A binder for this site on the divalent-cation tolerance protein CutA faces a mixed chemical problem. Exposed aromatic and aliphatic side chains lie among acidic groups, lysines and open loop backbone, so covering the oily patches means taking water from polar groups that then need new partners.

The target sequence is: MKQLNTKVIYFTTKTNTEVQKIARILVEERLVACVNIIGPSTSIYRWDDEIIKTNEFIAIAKTSSKNSKKSVKRLIELHSYECPAVLIVDIETGNEEFISWINKVVK

The starting antibody Fv is: VH: EVQLVQSGAEVKKPGESLKISCRGSGYTFTEHNIGWVRQMPGKGLEWMGIIFPQYDVTRYSPSFQGQVTISADKSINTAYLQWSSLKASDTAMYYCARTYAEPGTEITYMDYWGQGTLVTVSS VL: DIQMTQSPSSLSASVGDRVTITCRASQSIETLLNWYQQKPGKTPKLLIYAASRLYSGVPSRFSGSGSGTDFTLTISSLQPEDFATYYCQQYSYSSPRSFGQGTKVEIK

Folding the sequences together gives this model.
Amino acid sequence: MKQLNTKVIYFTTKTNTEVQKIARILVEERLVACVNIIGPSTSIYRWDDEIIKTNEFIAIAKTSSKNSKKSVKRLIELHSYECPAVLIVDIETGNEEFISWINKVVK
Amino acid sequence: EVQLVQSGAEVKKPGESLKISCRGSGYTFTEHNIGWVRQMPGKGLEWMGIIFPQYDVTRYSPSFQGQVTISADKSINTAYLQWSSLKASDTAMYYCARTYAEPGTEITYMDYWGQGTLVTVSS
Amino acid sequence: DIQMTQSPSSLSASVGDRVTITCRASQSIETLLNWYQQKPGKTPKLLIYAASRLYSGVPSRFSGSGSGTDFTLTISSLQPEDFATYYCQQYSYSSPRSFGQGTKVEIK
């Protein structure tokens, strides 16, 4: 029985205000079950042959596999960036009661 | 070579509908977004909105929300700007432009522009 | 919404002159400002992005500076092909994107 396929949606934002706004909307619309917010975080990356260091906020959202694409579409609508960092990660396994809860609270 | 080719000039009467097009070539269409810019005769540039072809997501400038429809058909690498009922005040040059966005940052710019479509709306 | 004011609205200059155009934002936009050039009857072209970064292929006589609310486009030695209208565009995420009203650079 393959009924409890779930995903993590990882994304970042520039500001705490933005990540709070997006997280609230995604939960209110029942696209995701919950969102963990982490930050400020330090991001280090290469751009144009330079190493850049900046601050941002990380969101970890949990949802059903069925809702993952809709959640990303909604996230793109809400996100201020034209090319935001958004990743979908499969949840291989976990606490069955928690996974069941994820699927129960999303639409 | 990256190119954006727009449909030809249009002469219309008030109340008529219109759909103009912007075809992208020389790049992967879904990896970039398309913005629309209006320029009324003798006036400056006005941002109208943007479409994300990969997601079929559109954002409008507040001045244009509900006034036009922006859409895309990614199977033919084409973006559209559409009016259901034209007004004389819609007379303008309309540009499409490809946007480039730095991954994971707020930096964006319009790097390639279409040649423009002149829309004339008169009785 | 963020108001963008370009100045001057027009100017006359001679080939070889140093030309300075400014944009002022009503509130901070950090460095989220691009400069575009439009020659009469032609499509706009990107010159400067992120306030100060020169776009590929743009002559080095063009430079941009500023952050926060005050921004400057400088042409160090005006050439015949630089007679055009110049637009700044802000894209701060806290406001709808908007262009300044433009600065027309004419031959003296």

Computation, not measurement, supplies every structure here and every verdict on whether a change strengthens, weakens or maintains binding. Antibody residues are marked HC (heavy chain) or LC (light chain) and numbered sequentially along each chain; unmarked residues belong to the target. Each candidate is built on, and compared with, the best design so far, called the template.

## Candidate 1: HC 102

HC Glu102 lies against Trp47 and hydrogen-bonds to it. What follows from changing HC glutamate 102 to leucine?

The candidate ranks higher and becomes the template. Leucine keeps the contact without the hydrogen bond. HC Pro103 leaves Trp47, but HC Ile107 and LC Tyr49 join it, the latter also bonding to Asp48. A more hydrophobic enclosure may suit the indole in this setting.

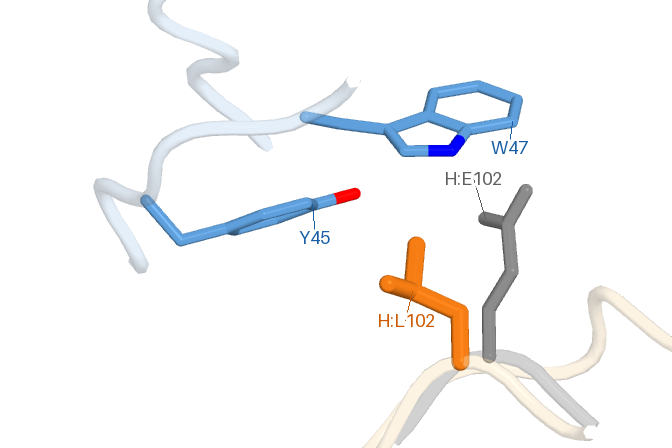
HC glutamate 102 (gray) to leucine (orange), with the target's Tyr45 and Trp47 in blue. Only one of the repeated predictions is pictured each time, with dashes for its possible hydrogen bonds; the description keeps to bonds found in a majority of the models.

## Candidate 2: HC 55 and 104, LC 93

HC Tyr55 covers Val72 and Ile76, HC Gly104 bonds backbone to backbone with Cys83, and LC Tyr93 touches Lys14 and Thr15. What about changing HC tyrosine 55 to arginine, HC glycine 104 to aspartate and LC tyrosine 93 to phenylalanine?

This combination underperforms in silico. The arginine retains only Ile76, and the phenylalanine shifts to Ser80. The aspartate keeps the backbone bond and reaches Thr12 and Ala85, but approaches Glu56. Charge repulsion is one possible cost.

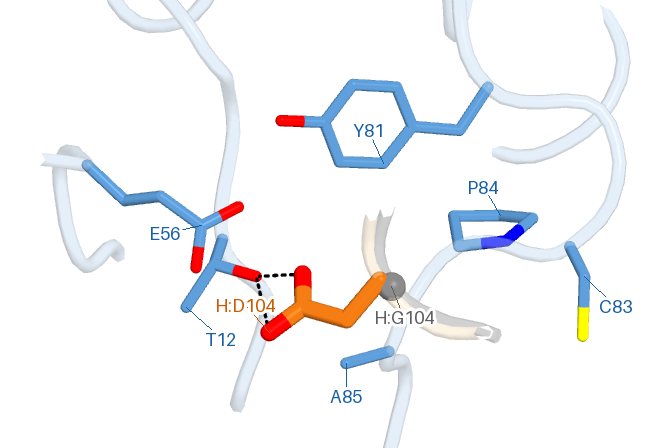
HC glycine 104 to aspartate, near Thr12, Glu56, Cys83 and Ala85.

## Candidate 3: HC 52

HC Phe52 rests on Ile76 and Glu82. Does changing HC phenylalanine 52 to leucine matter?

The change is predicted to be tolerated, and the template stays. Leucine only grazes both residues, while HC Asn33 switches to the Glu82 backbone and HC Arg59 adds a bond to the Ser80 backbone. The ring appears dispensable.

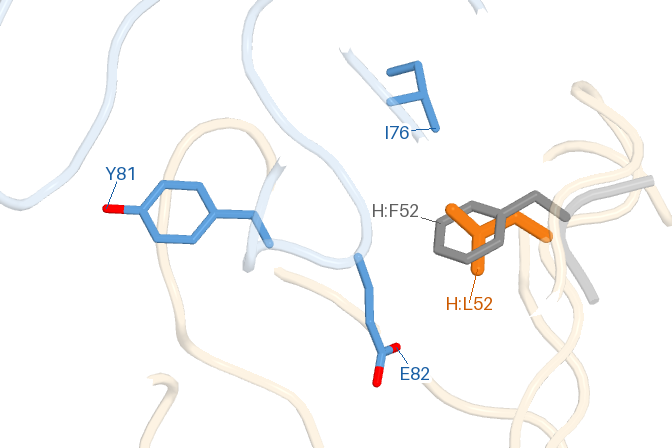
HC phenylalanine 52 to leucine, with Ile76, Tyr81 and Glu82.

## Candidate 4: HC 52 and 57, LC 53

HC Phe52 touches Ile76 and Glu82; HC Val57 sits against Lys73, Ile76 and Glu77; LC Arg53 lies on Trp47 and forms salt bridges with Asp48 and Glu50. How do HC phenylalanine 52 to tyrosine, HC valine 57 to glycine and LC arginine 53 to lysine fare together?

They rank far lower. Tyrosine preserves the ring's contacts, but glycine largely uncovers the target helix, and lysine keeps Trp47 without the salt bridges. Either loss could contribute.

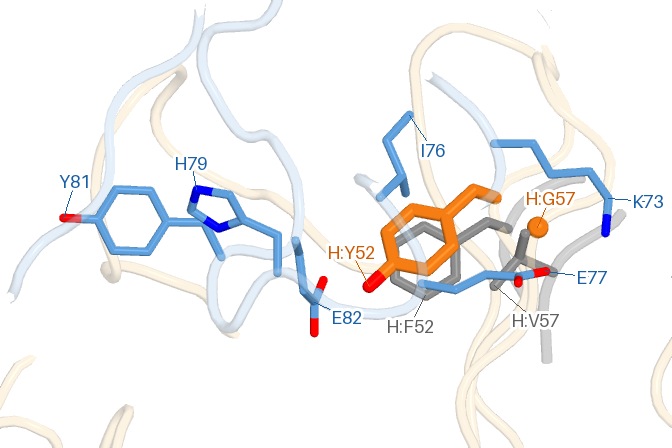
HC phenylalanine 52 to tyrosine and valine 57 to glycine, with Lys73, Ile76, Glu77 and Glu82.

## Candidate 5: HC 107

HC Ile107 leans on Trp47. What is the effect of HC isoleucine 107 to asparagine?

The candidate ranks about level and is not adopted. Asparagine still meets Trp47, suggesting that this position need not be strictly hydrophobic.

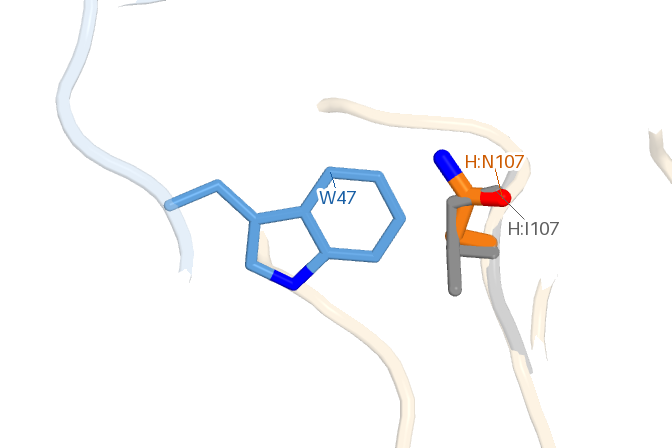
HC isoleucine 107 to asparagine, beside Trp47.

## Candidate 6: HC 106

HC Glu106 contacts Tyr81 and Lys14, pairing with the lysine's charge. How does HC glutamate 106 to isoleucine perform?

It is predicted to be damaging. Isoleucine settles on Ser80 and Tyr81, and Lys14 loses its salt bridges both here and with LC Glu30. Nonpolar contact seems a poor substitute for that charge pairing.

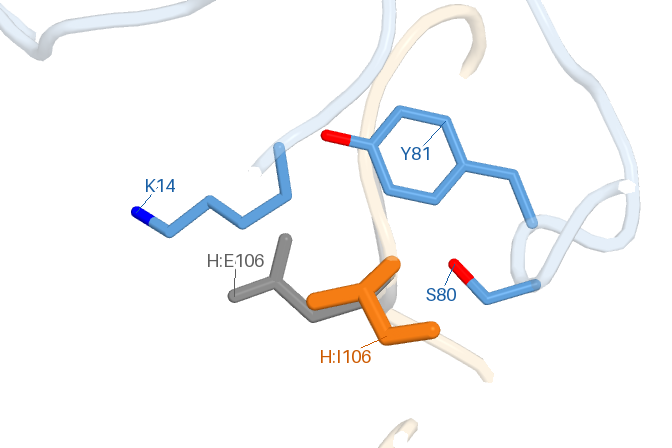
HC glutamate 106 to isoleucine, with Lys14, Ser80 and Tyr81.

## Candidate 7: HC 52, 57 and 102

HC Phe52 meets Ile76 and Glu82, HC Val57 the helix, and HC Leu102 Trp47. What comes of HC phenylalanine 52 to tyrosine, HC valine 57 to glycine and HC leucine 102 to glutamate?

The candidate underperforms badly in silico. Tyrosine holds its contacts and glutamate hydrogen-bonds to Trp47, but glycine scarcely reaches the helix, and HC Arg59 releases Ile76. The pair shared with candidate 4 is suspect, especially the glycine, though neither is tested alone.

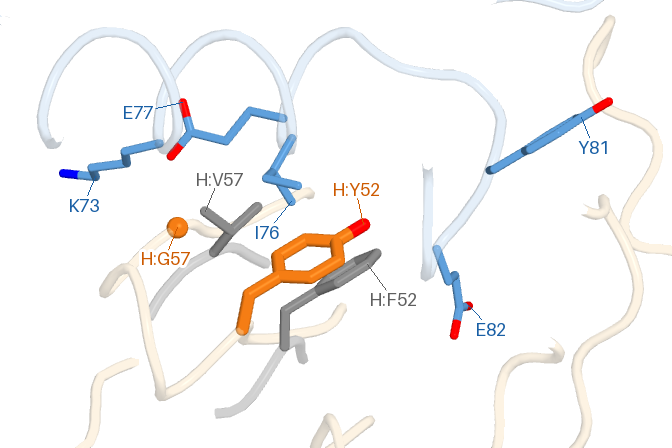
HC phenylalanine 52 to tyrosine and valine 57 to glycine, facing Lys73, Ile76, Glu77 and Glu82.

## Candidate 8: HC 33, 102 and 104

HC Asn33 hydrogen-bonds to Glu82, HC Leu102 covers Trp47, and HC Gly104 pairs with the Cys83 backbone. What happens with HC asparagine 33 to serine, HC leucine 102 to isoleucine and HC glycine 104 to aspartate?

The set ranks lower. Isoleucine keeps Trp47, but serine hardly reaches Glu82, which also loses contact with HC Ile50. Aspartate again sits close to Glu56. Repulsion and a looser hold on Glu82 are both plausible causes.

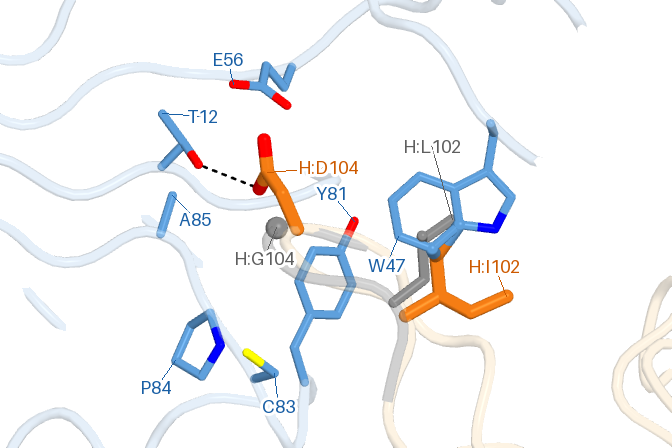
HC glycine 104 to aspartate and leucine 102 to isoleucine, with Trp47, Glu56 and Cys83.

## Candidate 9: HC 55 and 104, LC 30

HC Tyr55 touches Val72 and Ile76, HC Gly104 bonds to Cys83, and LC Glu30 forms a salt bridge with Lys14. Where do HC tyrosine 55 to phenylalanine, HC glycine 104 to glutamine and LC glutamate 30 to leucine place the design?

It ranks below the template. Phenylalanine retains the helix contacts, and glutamine keeps Cys83 while hydrogen-bonding to Glu56. Leucine forfeits the salt bridge, a possible cause, though bulk at HC 104 may also cost something.

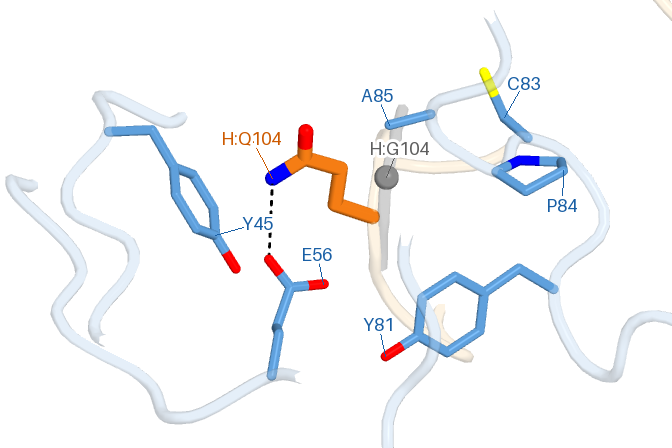
HC glycine 104 to glutamine, with Glu56, Cys83 and Ala85.

## Candidate 10: HC 50, 59 and 102

HC Ile50 touches Glu82, HC Leu102 touches Trp47, and HC Arg59 hydrogen-bonds to the backbones of Ile76, His79 and Tyr81. What of HC isoleucine 50 to asparagine, HC arginine 59 to glutamine and HC leucine 102 to tyrosine?

Together they are predicted to be damaging. Asparagine bonds to Glu82 and tyrosine lies on Trp47, but glutamine merely brushes His79. The missing backbone bonds are a likely contributor.

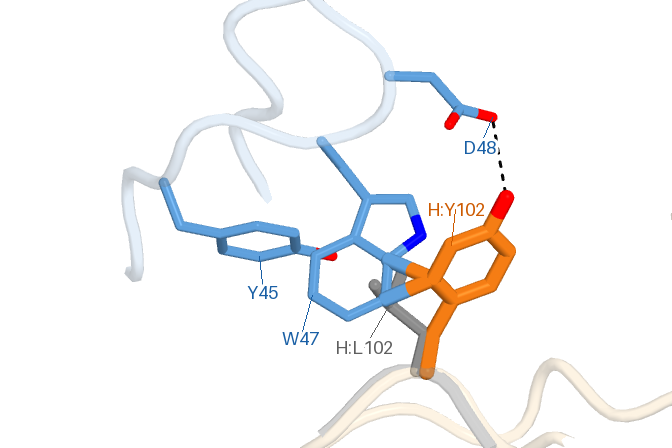
HC leucine 102 to tyrosine, near Tyr45, Trp47 and Asp48.

## Candidate 11: LC 53

LC Arg53 covers Trp47 and pairs with Asp48 and Glu50. What does LC arginine 53 to glutamate do?

The design underperforms in silico. Glutamate gives up those contacts and brings negative charge near Asp48, while LC Ala50 also leaves Trp47. Repulsion and a less covered indole probably both count.

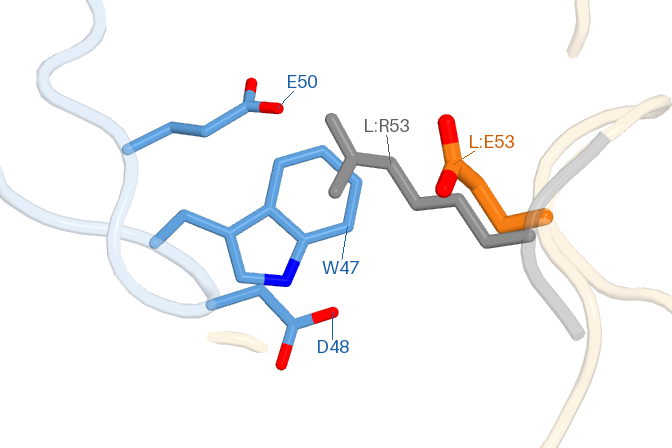
LC arginine 53 to glutamate, with Trp47, Asp48 and Glu50.

## Candidate 12: LC 53 again

Given the same contacts with Trp47, Asp48 and Glu50, how does LC arginine 53 to histidine compare?

It ranks about the same, leaving the template in place. Histidine stays on Trp47 without salt bridges, so these appear optional. That also points toward the HC changes as the trouble in candidate 4.

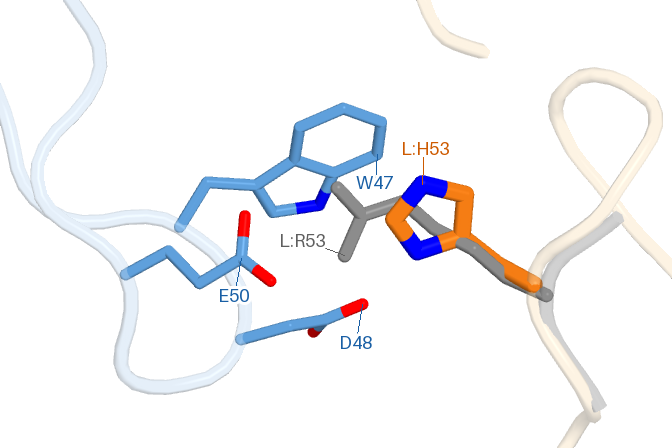
LC arginine 53 to histidine, with Trp47, Asp48 and Glu50.

## Candidate 13: HC 59, LC 53 and 93

HC Arg59 holds target backbone, LC Arg53 meets Trp47 and its acidic neighbours, and LC Tyr93 touches Lys14 and Thr15. What results from HC arginine 59 to phenylalanine, LC arginine 53 to aspartate and LC tyrosine 93 to isoleucine?

The candidate ranks lower. Phenylalanine touches Glu77 but cannot supply the backbone bonds, aspartate nearly loses Trp47, and isoleucine rests on Lys14 and Ser80. Either arginine replacement could explain the decline.

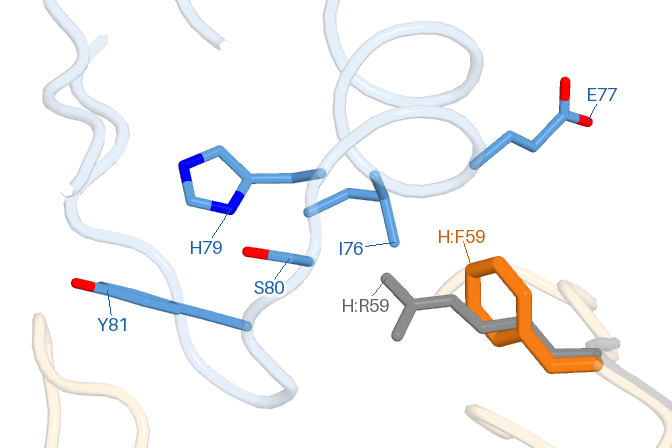
HC arginine 59 to phenylalanine, with Ile76, Glu77, His79 and Tyr81.

## Candidate 14: HC 52, LC 93 and 97

HC Phe52 contacts Ile76 and Glu82, LC Tyr93 contacts Lys14 and Thr15, and LC Arg97 lies against Glu82 in a salt bridge. How do HC phenylalanine 52 to leucine, LC tyrosine 93 to serine and LC arginine 97 to lysine fare?

The trio outperforms the template in silico, and all three changes carry forward. Leucine touches Glu82, lysine keeps the salt bridge, and serine only skims Ser80. HC Asn33 and HC Arg59 gain backbone bonds to Glu82 and Ser80, respectively, while HC Thr99 loses its bond to Glu82. The same gains bring no advantage in candidate 3, so the contacts leave this improvement unexplained.

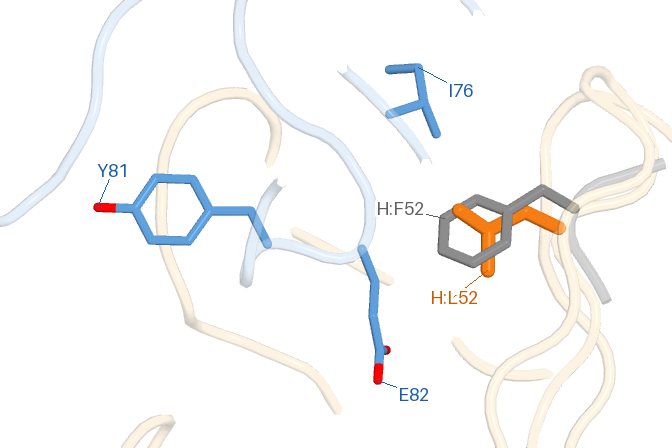
HC phenylalanine 52 to leucine, beside Ile76, Tyr81 and Glu82.

## Candidate 15: HC 99

HC Thr99 now makes only slight contact with Glu82. What does HC threonine 99 to lysine bring?

It is predicted to be tolerated, and is not retained. Lysine forms a salt bridge with Glu82, but perhaps adds little because LC Lys97 already balances that charge.

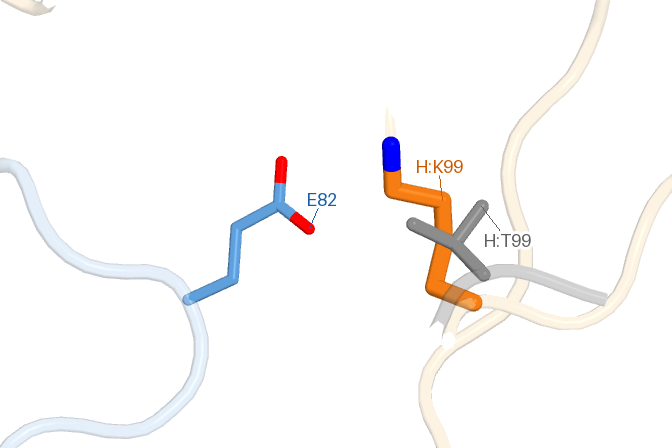
HC threonine 99 to lysine, beside Glu82.

## Candidate 16: HC 105 and 106, LC 97

HC Thr105 rests on Tyr45, HC Glu106 touches Tyr81 and pairs with Lys14, and LC Lys97 pairs with Glu82. What follows HC threonine 105 to lysine, HC glutamate 106 to leucine and LC lysine 97 to aspartate?

This set is predicted to be severely damaging. The new lysine keeps Tyr45, bonds to Ser43 and pairs with Glu56. However, leucine touches Lys14 without balancing its charge, and aspartate confronts Glu82 with another acid. These costs probably outweigh the gains.

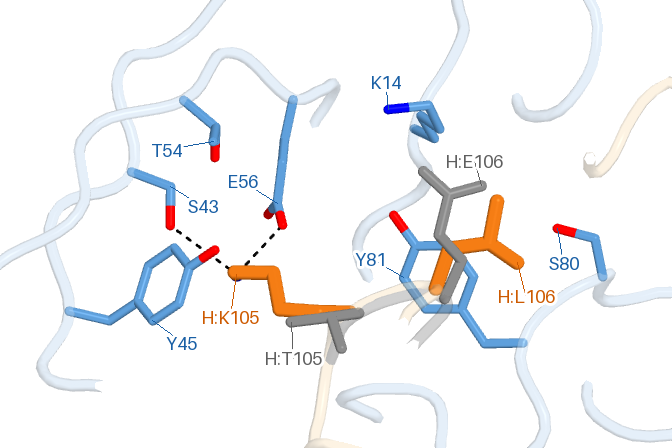
HC threonine 105 to lysine and glutamate 106 to leucine, with Lys14, Ser43, Tyr45, Glu56 and Tyr81.

## Candidate 17: HC 102 again

HC Leu102 still lies on Trp47. How does changing HC leucine 102 to glutamate play out in this template?

The two rank about equally, and leucine stays. Glutamate also lies on Trp47, and LC Tyr49 gains packing against Asp48. Leucine's earlier advantage apparently depends on the surrounding sequence.

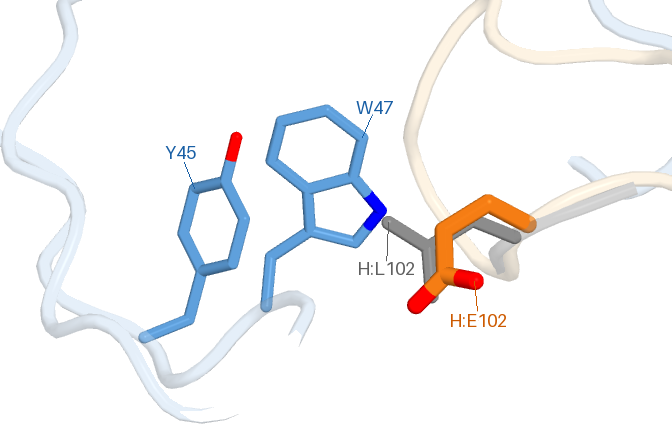
HC leucine 102 to glutamate, with Tyr45 and Trp47.

## What the target wants

Candidate 14 is the best overall, ranking far higher than the start, with a confidently predicted interface. It carries HC Leu52, HC Leu102, LC Ser93 and LC Lys97.

Its sequence is: VH: EVQLVQSGAEVKKPGESLKISCRGSGYTFTEHNIGWVRQMPGKGLEWMGIILPQYDVTRYSPSFQGQVTISADKSINTAYLQWSSLKASDTAMYYCARTYALPGTEITYMDYWGQGTLVTVSS VL: DIQMTQSPSSLSASVGDRVTITCRASQSIETLLNWYQQKPGKTPKLLIYAASRLYSGVPSRFSGSGSGTDFTLTISSLQPEDFATYYCQQYSSSSPKSFGQGTKVEIK

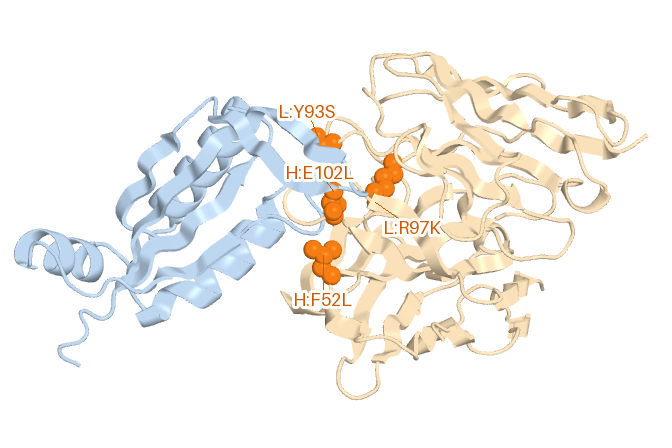
The whole complex, with the target pale blue, the binder pale orange and side chains that differ from the start as orange spheres.

The predictions favor matched charges: a cation at LC 97 for Glu82, supported by hydrogen bonds from HC Asn33 and HC Thr108, and acids at HC 106 and probably LC 30 for Lys14. Along the helix and following loop, they favor hydrophobic cover from HC 55 and 57 and an arginine at HC 59 to reach the backbone, although that evidence comes from combined changes. HC Gly104 bonds to Cys83 without needing a side chain.

Around Trp47, coverage from HC 102 and 107 and LC 49, 50 and 53 seems to matter more than exact identity. Neither HC 52 nor LC 93 needs a ring.

The predictions argue against placing acids near Asp48, Glu56 or Glu82, stripping the side chain from HC 57, or trading the partners of Lys14 for hydrophobic residues. An added hydrogen bond or salt bridge does not by itself ensure stronger predicted binding.